The target is an AraC family transcriptional regulator from Eubacteriales.

Target sequence: MEIVDVKRENCPAARLIGKSYAQGPDWGQWWSNGWFGKLEALRSLEFNGDAYIGAVHIVDGAPEYWIGRLFPAGTRAPEGFGYVDIEPQEYAVCYLRDREGSDGFYTMDTHNMCLNELSLRGYKRREDSWCLERYNCPRFTTPDENGDIILDYAIAIEK

Starting nanobody, numbered sequentially along its chain: EVQLVESGGGLVQPGGSLTLSCAASGFTFEIFQAAWYRQAPGKKRELVAGVERGGSTLYMDSVKGRFTISRDNAKNSVYLQMNSLRAEDTAVYYCAAAETGTSIWAYDYWGQGTLVTVSS

Computed backbone of the complex, before any changes:
């Protein structure tokens, strides 16, 4: 796994609509229940694009993980979905390259490499704030000629 | 059956040190990630530190520089070295584990806890 780019990207006030998970995300549940299709019918933020979002923040000292998509503030959540409102955020987005199916995207080492890279660039991470896994198409969903994909790993920063 | 058993808790004065141990059994420990959580009276359980199978670590900001998580796969054990203890570190400390390759933030298996009291 390697960081191939880092970009600063702004996200306006957003509503993350989806499901929260205290004991680890269940992505298979989303596919088997067709929940992505229900959210794809709604107009998402430009920051979200056509991506699916895995997101974590710290609530009362503990991580809370969400699967969903990012919408304009005030978007009505469809029946069966929850939401969390996120104030306007600037992110340092680390573009991570590894082999399709690699566990390397989801390691503490990779998380720490991203934090170190932010520090080297003079970015200050917002303490206990959002980290987003932005599963973009096609860079995450379509391997290149070497079998590699790219995960967008966004870390909330102070302006 | 997966079992996690914490030990090493006790009473310690502010500024003191304590080492917690977590003995794991019933699974292939070397392919799991592990963590320490804590729960103070009247508060929700909070993440303290994590260690993955390759030895890389994660710390919450409140304990960085004071606590060190480590693992010994030969002994199926996870440790938390706590230095420069403060009153706010008083809590029941829980060992947690999950299979690697899902989320660094989520844990499936939990111990029963060991009490750490930091008081003068």

All structures and binding outcomes here are computed predictions, not measurements.

## Variant 1: position 106

Q: Is swapping binder alanine 106 to arginine affinity-enhancing, affinity-reducing or neutral?

A: It is predicted to be strongly affinity-enhancing, and is carried forward. In CDR3, alanine only grazes target Gln23 and Gly24. Arginine rests against Gly24 and hydrogen-bonds to the backbone of target Pro25, which may anchor the loop. Binder Trp105 also gains contact with target Tyr65, although binder Leu47 loses its backbone hydrogen bond to target Gly61.

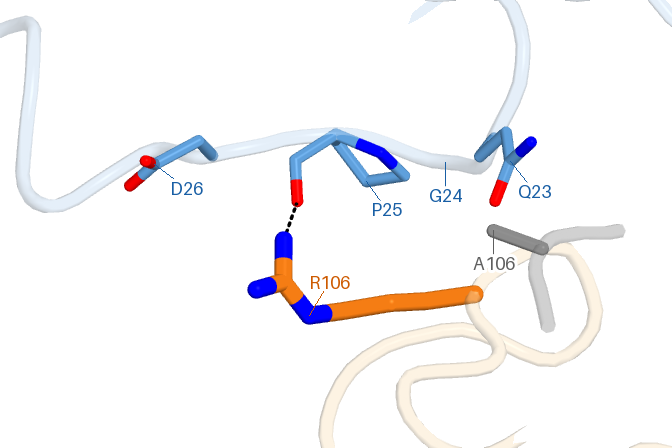
Alanine 106 to arginine near target Gln23 to Asp26, with the old side chain gray, the new one orange and target residues blue. Only one of the repeated predictions is pictured each time, with dashes for its possible hydrogen bonds; some don't hold up in repeat predictions, and the text doesn't count them.

## Variant 2: positions 52 and 106

Q: Would swapping glutamate 52 to aspartate and arginine 106 to leucine be worthwhile for binding?

A: Not especially; predicted binding barely changes, and the pair is not kept. In CDR2, Asp52 retains hydrogen bonds to the backbone of target Met108 and Asp109 but loses contact with Thr107. Leu106 trades the bond to target Pro25 for broader packing that reaches Tyr21 and Tyr65. Binder Leu47 regains its bond, and binder Asp108 gains one to the backbone of target Gly24. Gains and losses may cancel.

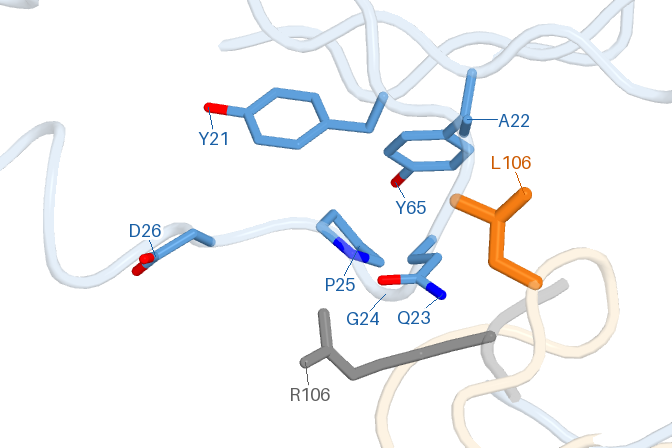
Arginine 106 to leucine, with target Tyr21 to Asp26 and Tyr65.

## Variant 3: positions 51 and 104

Q: Would valine 51 to tyrosine with isoleucine 104 to threonine compromise the binder's hold?

A: Yes, severely, by prediction. Binder Val51 in CDR2 only brushes target Met108, whereas Ile104 in CDR3 lies against target Thr107, Met108 and His111. The variant cannot be placed reliably on the target. Threonine may offer too little nonpolar surface, or the bulky tyrosine may distort CDR2.

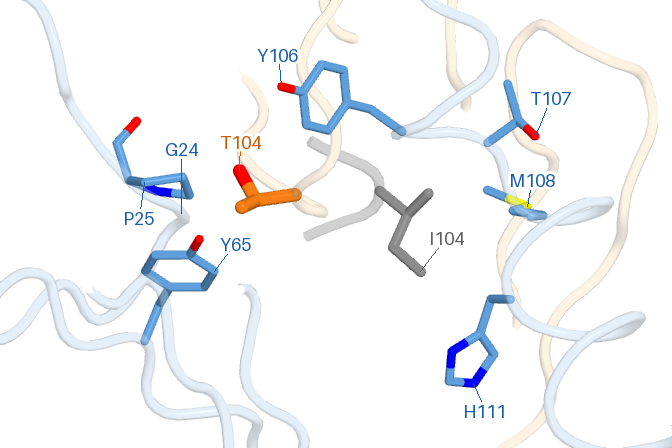
Isoleucine 104 to threonine, overlaid on the earlier design's pose, near target Thr107, Met108 and His111.

## Variant 4: positions 52 and 53

Q: Do glutamate 52 to aspartate and arginine 53 to histidine make this a better binder?

A: Yes, a far better one in the prediction, and both swaps are carried forward. Asp52 keeps the hydrogen bonds to the backbone of target Met108 and Asp109 with a shorter, less flexible side chain. Its CDR2 neighbour gives up a salt bridge to target Asp103, and as histidine only skims target Thr107. That bridge appears dispensable, but neither swap can be credited alone.

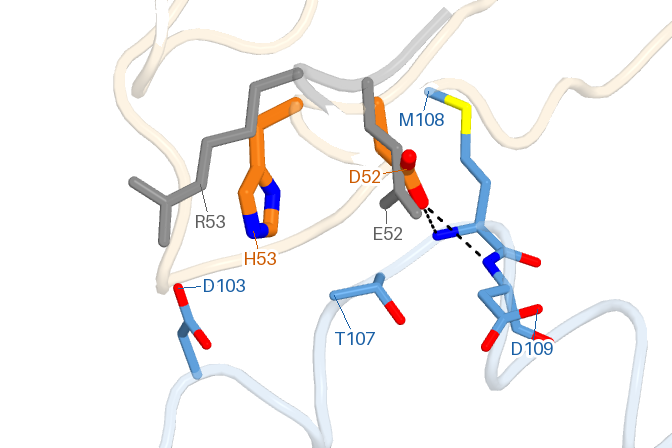
Glutamate 52 to aspartate and arginine 53 to histidine, with target Asp103, Thr107, Met108 and Asp109.

## Variant 5: position 101

Q: How does glycine 101 to arginine compare with the best design so far?

A: It is predicted to underperform by a wide margin. Either residue at this CDR3 position makes only faint contact with target Asp103 and Tyr106, while binder Trp110 loses its contact with target Gln23. Glycine may permit a loop shape that larger residues disfavor.

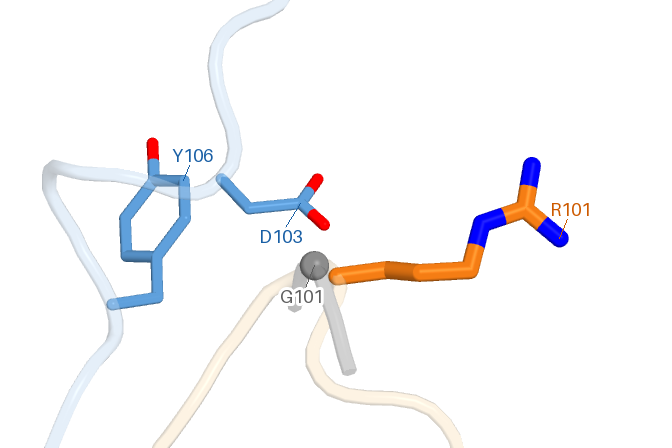
Glycine 101 to arginine, with target Asp103 and Tyr106.

## Variant 6: position 106

Q: Is arginine 106 to asparagine affinity-enhancing, affinity-reducing or neutral?

A: It is strongly affinity-reducing, as modelled. Asparagine contacts target Gln23, Gly24, Pro25 and Tyr65, and hydrogen-bonds to the backbone of Gln23 instead of Pro25. Binder Trp105 picks up target His111, while binder Trp110 loses target Gln23. Since leucine is tolerated in a paired swap, the position may prefer more hydrocarbon than asparagine offers.

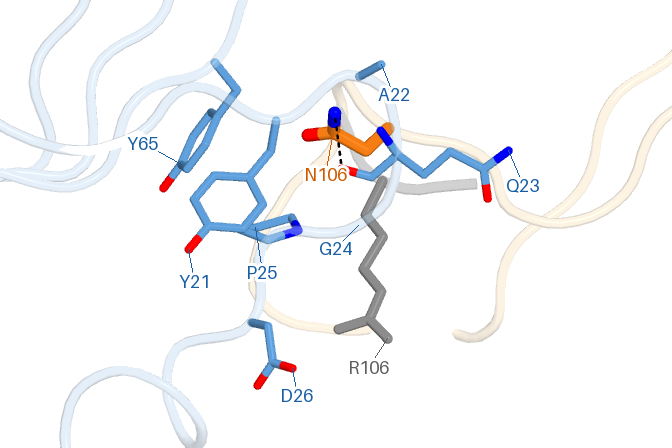
Arginine 106 to asparagine, with target Tyr21 to Asp26 and Tyr65.

## Variant 7: positions 52 and 101

Q: Would aspartate 52 to glutamate and glycine 101 to lysine be worth keeping?

A: No, predicted binding declines. Glu52 recovers contact with target Thr107 and keeps both hydrogen bonds. Lys101 forms a salt bridge with target Asp103 and bonds to its backbone. The added contacts bring no net benefit, and either swap could be responsible.

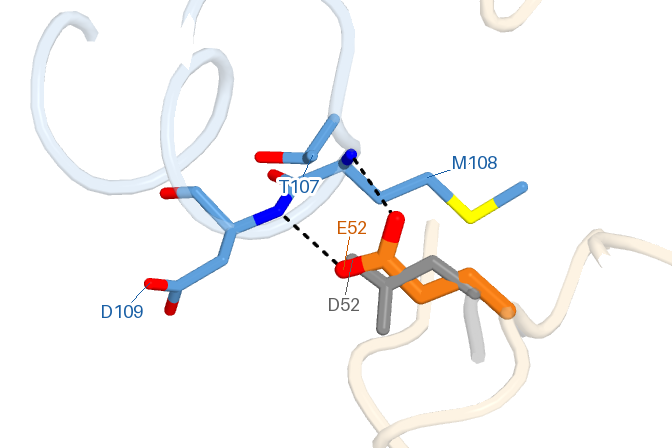
Aspartate 52 to glutamate, with target Thr107, Met108 and Asp109.

## Variant 8: positions 57 and 102

Q: Would threonine 57 to isoleucine with threonine 102 to arginine compromise the binder's hold?

A: Yes, the hold is expected to weaken greatly. Position 57 in CDR2 bonds to target Asn112 through its backbone, and isoleucine preserves this. In CDR3, Thr102 lightly touches target Tyr106, whereas arginine finds no lasting partner. Binder Trp110 again loses target Gln23. These modest changes do not fully explain so large a drop.

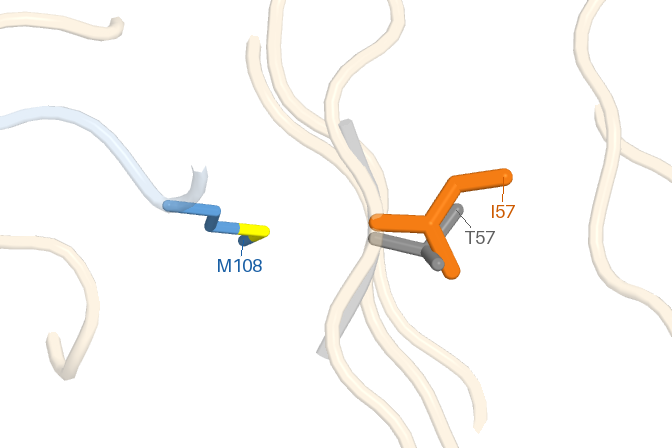
Threonine 57 to isoleucine, with target Met108.

## Variant 9: positions 50 and 58

Q: Do glycine 50 to methionine and leucine 58 to isoleucine make this a better binder?

A: Yes, according to the prediction, and both CDR2 swaps are carried forward. Glycine scarcely reaches target Met108, while methionine packs against it. Ile58 keeps leucine's contact with Met108 and adds target His111. Together they probably enclose the nonpolar target methionine more fully.

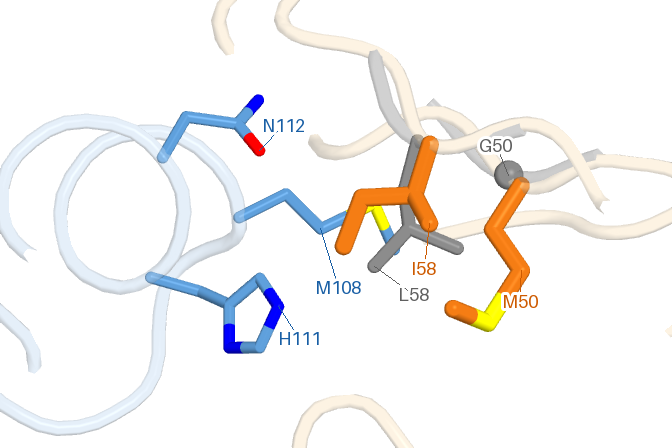
Glycine 50 to methionine and leucine 58 to isoleucine, with target Met108, His111 and Asn112.

## Variant 10: positions 33 and 52

Q: How does glutamine 33 to valine with aspartate 52 to asparagine compare with the best design so far?

A: It is predicted to fall far short, with no dependable placement on the target. Beforehand, binder Gln33 in CDR1 lies against target Met108, and Asp52 bonds to the backbone of Met108 and Asp109. A neutral amide may accept those bonds less well than a carboxylate, or valine may be too short to replace glutamine.

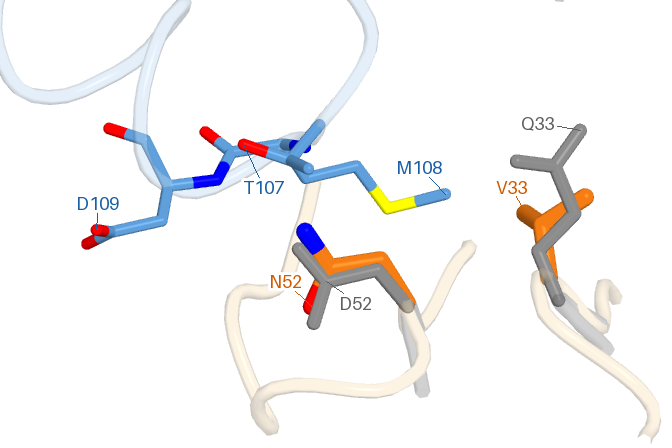
Glutamine 33 to valine and aspartate 52 to asparagine, overlaid on the earlier design's pose, with target Thr107 to Asp109.

## Variant 11: position 101

Q: Is glycine 101 to asparagine affinity-enhancing, affinity-reducing or neutral?

A: It is computed to be affinity-reducing. Asparagine, like glycine, only grazes target Asp103 and Tyr106, so the contacts offer no explanation. A decline with an uncharged residue fits the idea that loop shape matters here.

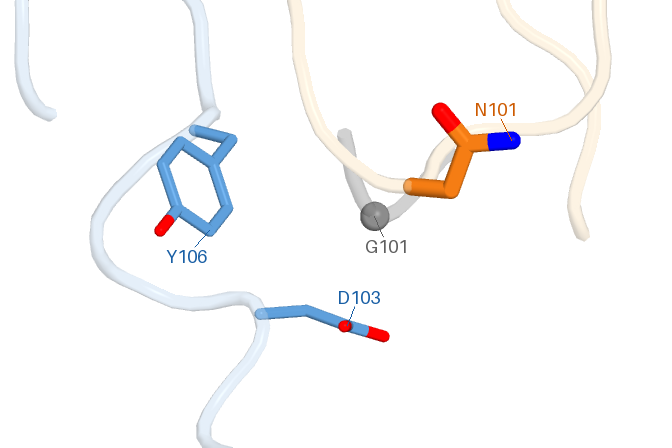
Glycine 101 to asparagine, with target Asp103 and Tyr106.

## Variant 12: positions 101 and 105

Q: Would glycine 101 to lysine and tryptophan 105 to asparagine be worth keeping?

A: No, predicted binding declines sharply, and no reliable complex emerges. Binder Gly101 hardly meets the target, but Trp105 in CDR3 covers target Val56, Pro63 and Tyr65. Small, polar asparagine is a poor match for that largely hydrophobic patch, which probably adds to any cost of replacing the glycine.

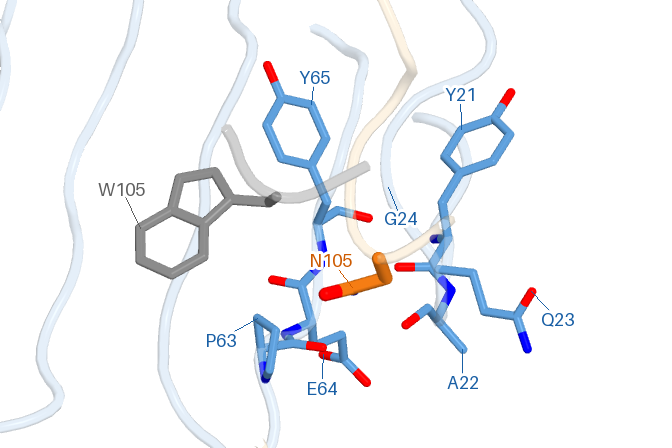
Tryptophan 105 to asparagine, overlaid on the earlier design's pose, near target Gln23, Pro63 and Tyr65.

## Variant 13: positions 56 and 102

Q: Would serine 56 to glycine with threonine 102 to glycine compromise the binder's hold?

A: Yes, the modelled hold weakens. Ser56 in CDR2 sits against target Met108 and Asp109, which glycine hardly reaches, and binder Asp52 loses its bond to Asp109. Position 102 still only brushes target Tyr106. Serine may support the neighbouring hydrogen bonds, though two new glycines could also loosen the loops.

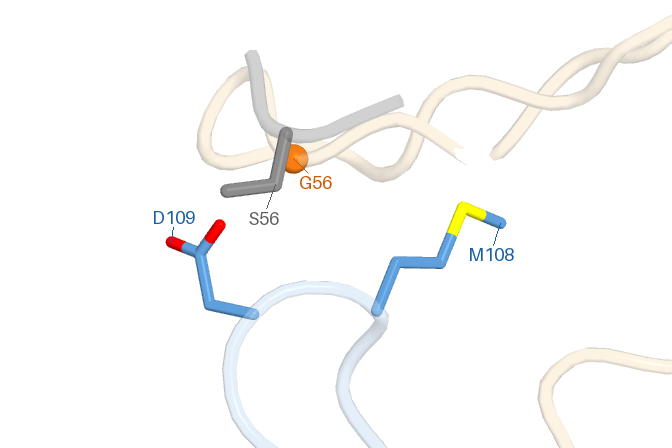
Serine 56 to glycine, with target Met108 and Asp109.

## Variant 14: positions 101 and 102

Q: Do glycine 101 to lysine and threonine 102 to glycine make this a better binder?

A: No, a worse one is predicted. Lys101 loses glycine's faint touch on target Tyr106 and only skims Asp103, with no salt bridge this time. Position 102 stays at the edge of Tyr106. A glycine one place along apparently cannot stand in for Gly101.

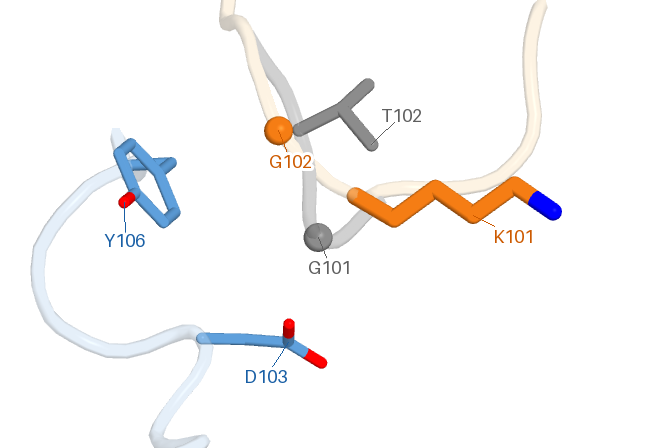
Glycine 101 to lysine and threonine 102 to glycine, with target Asp103 and Tyr106.

## Variant 15: positions 56 and 107

Q: How does serine 56 to phenylalanine with tyrosine 107 to threonine compare with the best design so far?

A: It is expected to underperform badly. Position 56 still contacts target Met108 and Asp109, and position 107 in CDR3 keeps its backbone hydrogen bond with target Gln23, leaving the result unexplained. Phenylalanine might crowd its site, or the tyrosine ring might help shape CDR3.

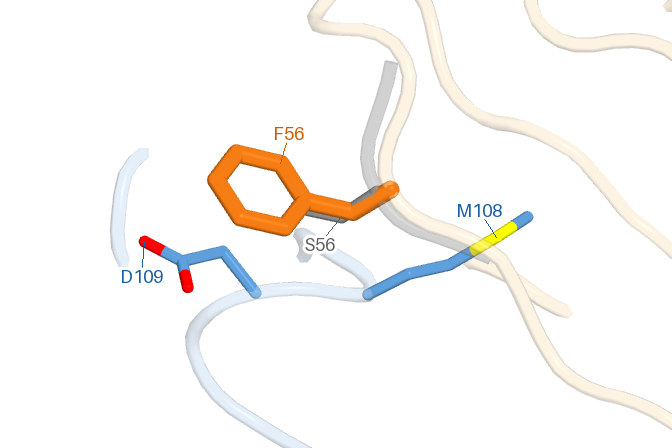
Serine 56 to phenylalanine, with target Met108 and Asp109.

## Variant 16: position 102

Q: Is threonine 102 to valine affinity-enhancing, affinity-reducing or neutral?

A: It is roughly neutral in the prediction, and is not kept. Valine retains the light touch on target Tyr106 and also grazes Pro25. The two side chains share a branched shape, so threonine's hydroxyl seems unimportant.

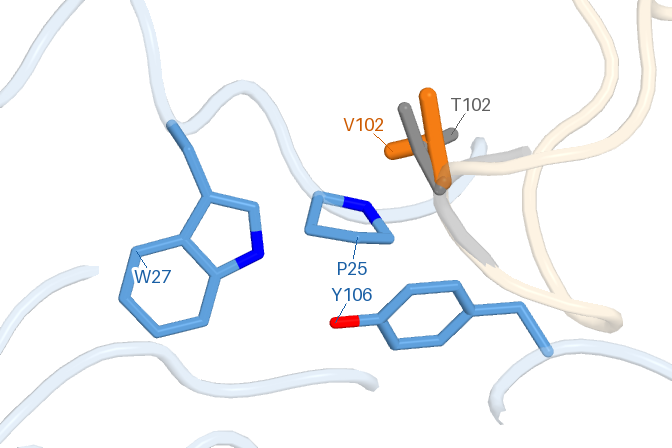
Threonine 102 to valine, with target Pro25, Trp27 and Tyr106.

## Variant 17: positions 105 and 106

Q: Would tryptophan 105 to glutamine and arginine 106 to serine be worth keeping?

A: No, computed binding falls steeply, and the binder's placement becomes uncertain. The swaps remove both the ring covering target Val56, Pro63 and Tyr65 and the long side chain reaching target Gly24 and Pro25. Smaller polar residues probably cannot span these surfaces, though their separate effects are unknown.

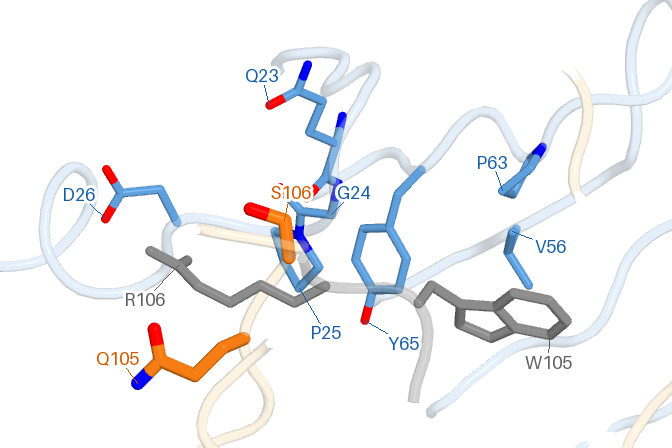
Tryptophan 105 to glutamine and arginine 106 to serine, overlaid on the earlier design's pose, near target Gly24, Pro25, Val56, Pro63 and Tyr65.

## Variant 18: position 103

Q: Would serine 103 to alanine compromise the binder's hold?

A: Yes, the predicted hold is far weaker, with no trustworthy bound arrangement. Ser103 in CDR3 rests against target Pro25. Alanine lacks only the hydroxyl, so that group may help organize the loop, although the target contacts do not establish this.

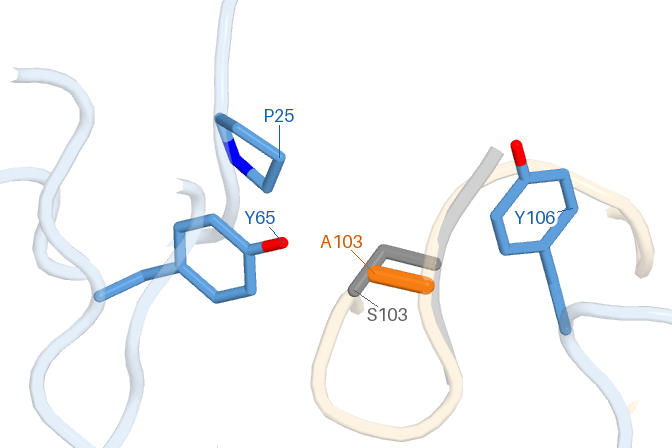
Serine 103 to alanine, with target Pro25, Tyr65 and Tyr106.

## The design and its target

The best design overall is variant 9, predicted to bind far better than the start. It carries glycine 50 to methionine, glutamate 52 to aspartate, arginine 53 to histidine, leucine 58 to isoleucine and alanine 106 to arginine.

Final sequence: EVQLVESGGGLVQPGGSLTLSCAASGFTFEIFQAAWYRQAPGKKRELVAMVDHGGSTIYMDSVKGRFTISRDNAKNSVYLQMNSLRAEDTAVYYCAAAETGTSIWRYDYWGQGTLVTVSS

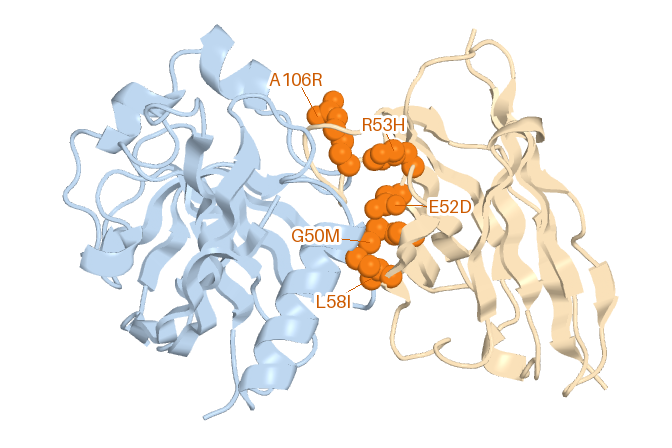
The final complex, with the target pale blue, the binder pale orange and side chains that differ from the start as orange spheres.

The predictions favor close packing around target Met108, supplied by nonpolar binder Met50, Ile58 and Ile104 alongside Gln33 and a small Ser56. Hydrogen bonds border this cluster: the carboxylate of binder Asp52 meets the backbone of target Met108 and Asp109, and the backbone of binder Thr57 meets target Asn112.

In CDR3, they favor a large aromatic Trp105 over target Val56, Pro63 and Tyr65, with Ser103 and a long Arg106 against the target loop at Gly24 and Pro25. Binder Tyr107 and Trp110 engage target Gln23, while framework Glu46 and Leu47 extend the interface to target Gly61 and Pro63.

The predictions argue against replacing binder Gly101, removing the Ser103 hydroxyl, or putting alanine or asparagine at 106. Paired swaps also caution against smaller polar residues at 104 and 105, a neutral amide at 52, and glycine or a bulky ring at 56. Position 102 tolerates valine. A salt bridge to target Asp103 appears unnecessary, and extra contacts alone do not ensure better predicted binding.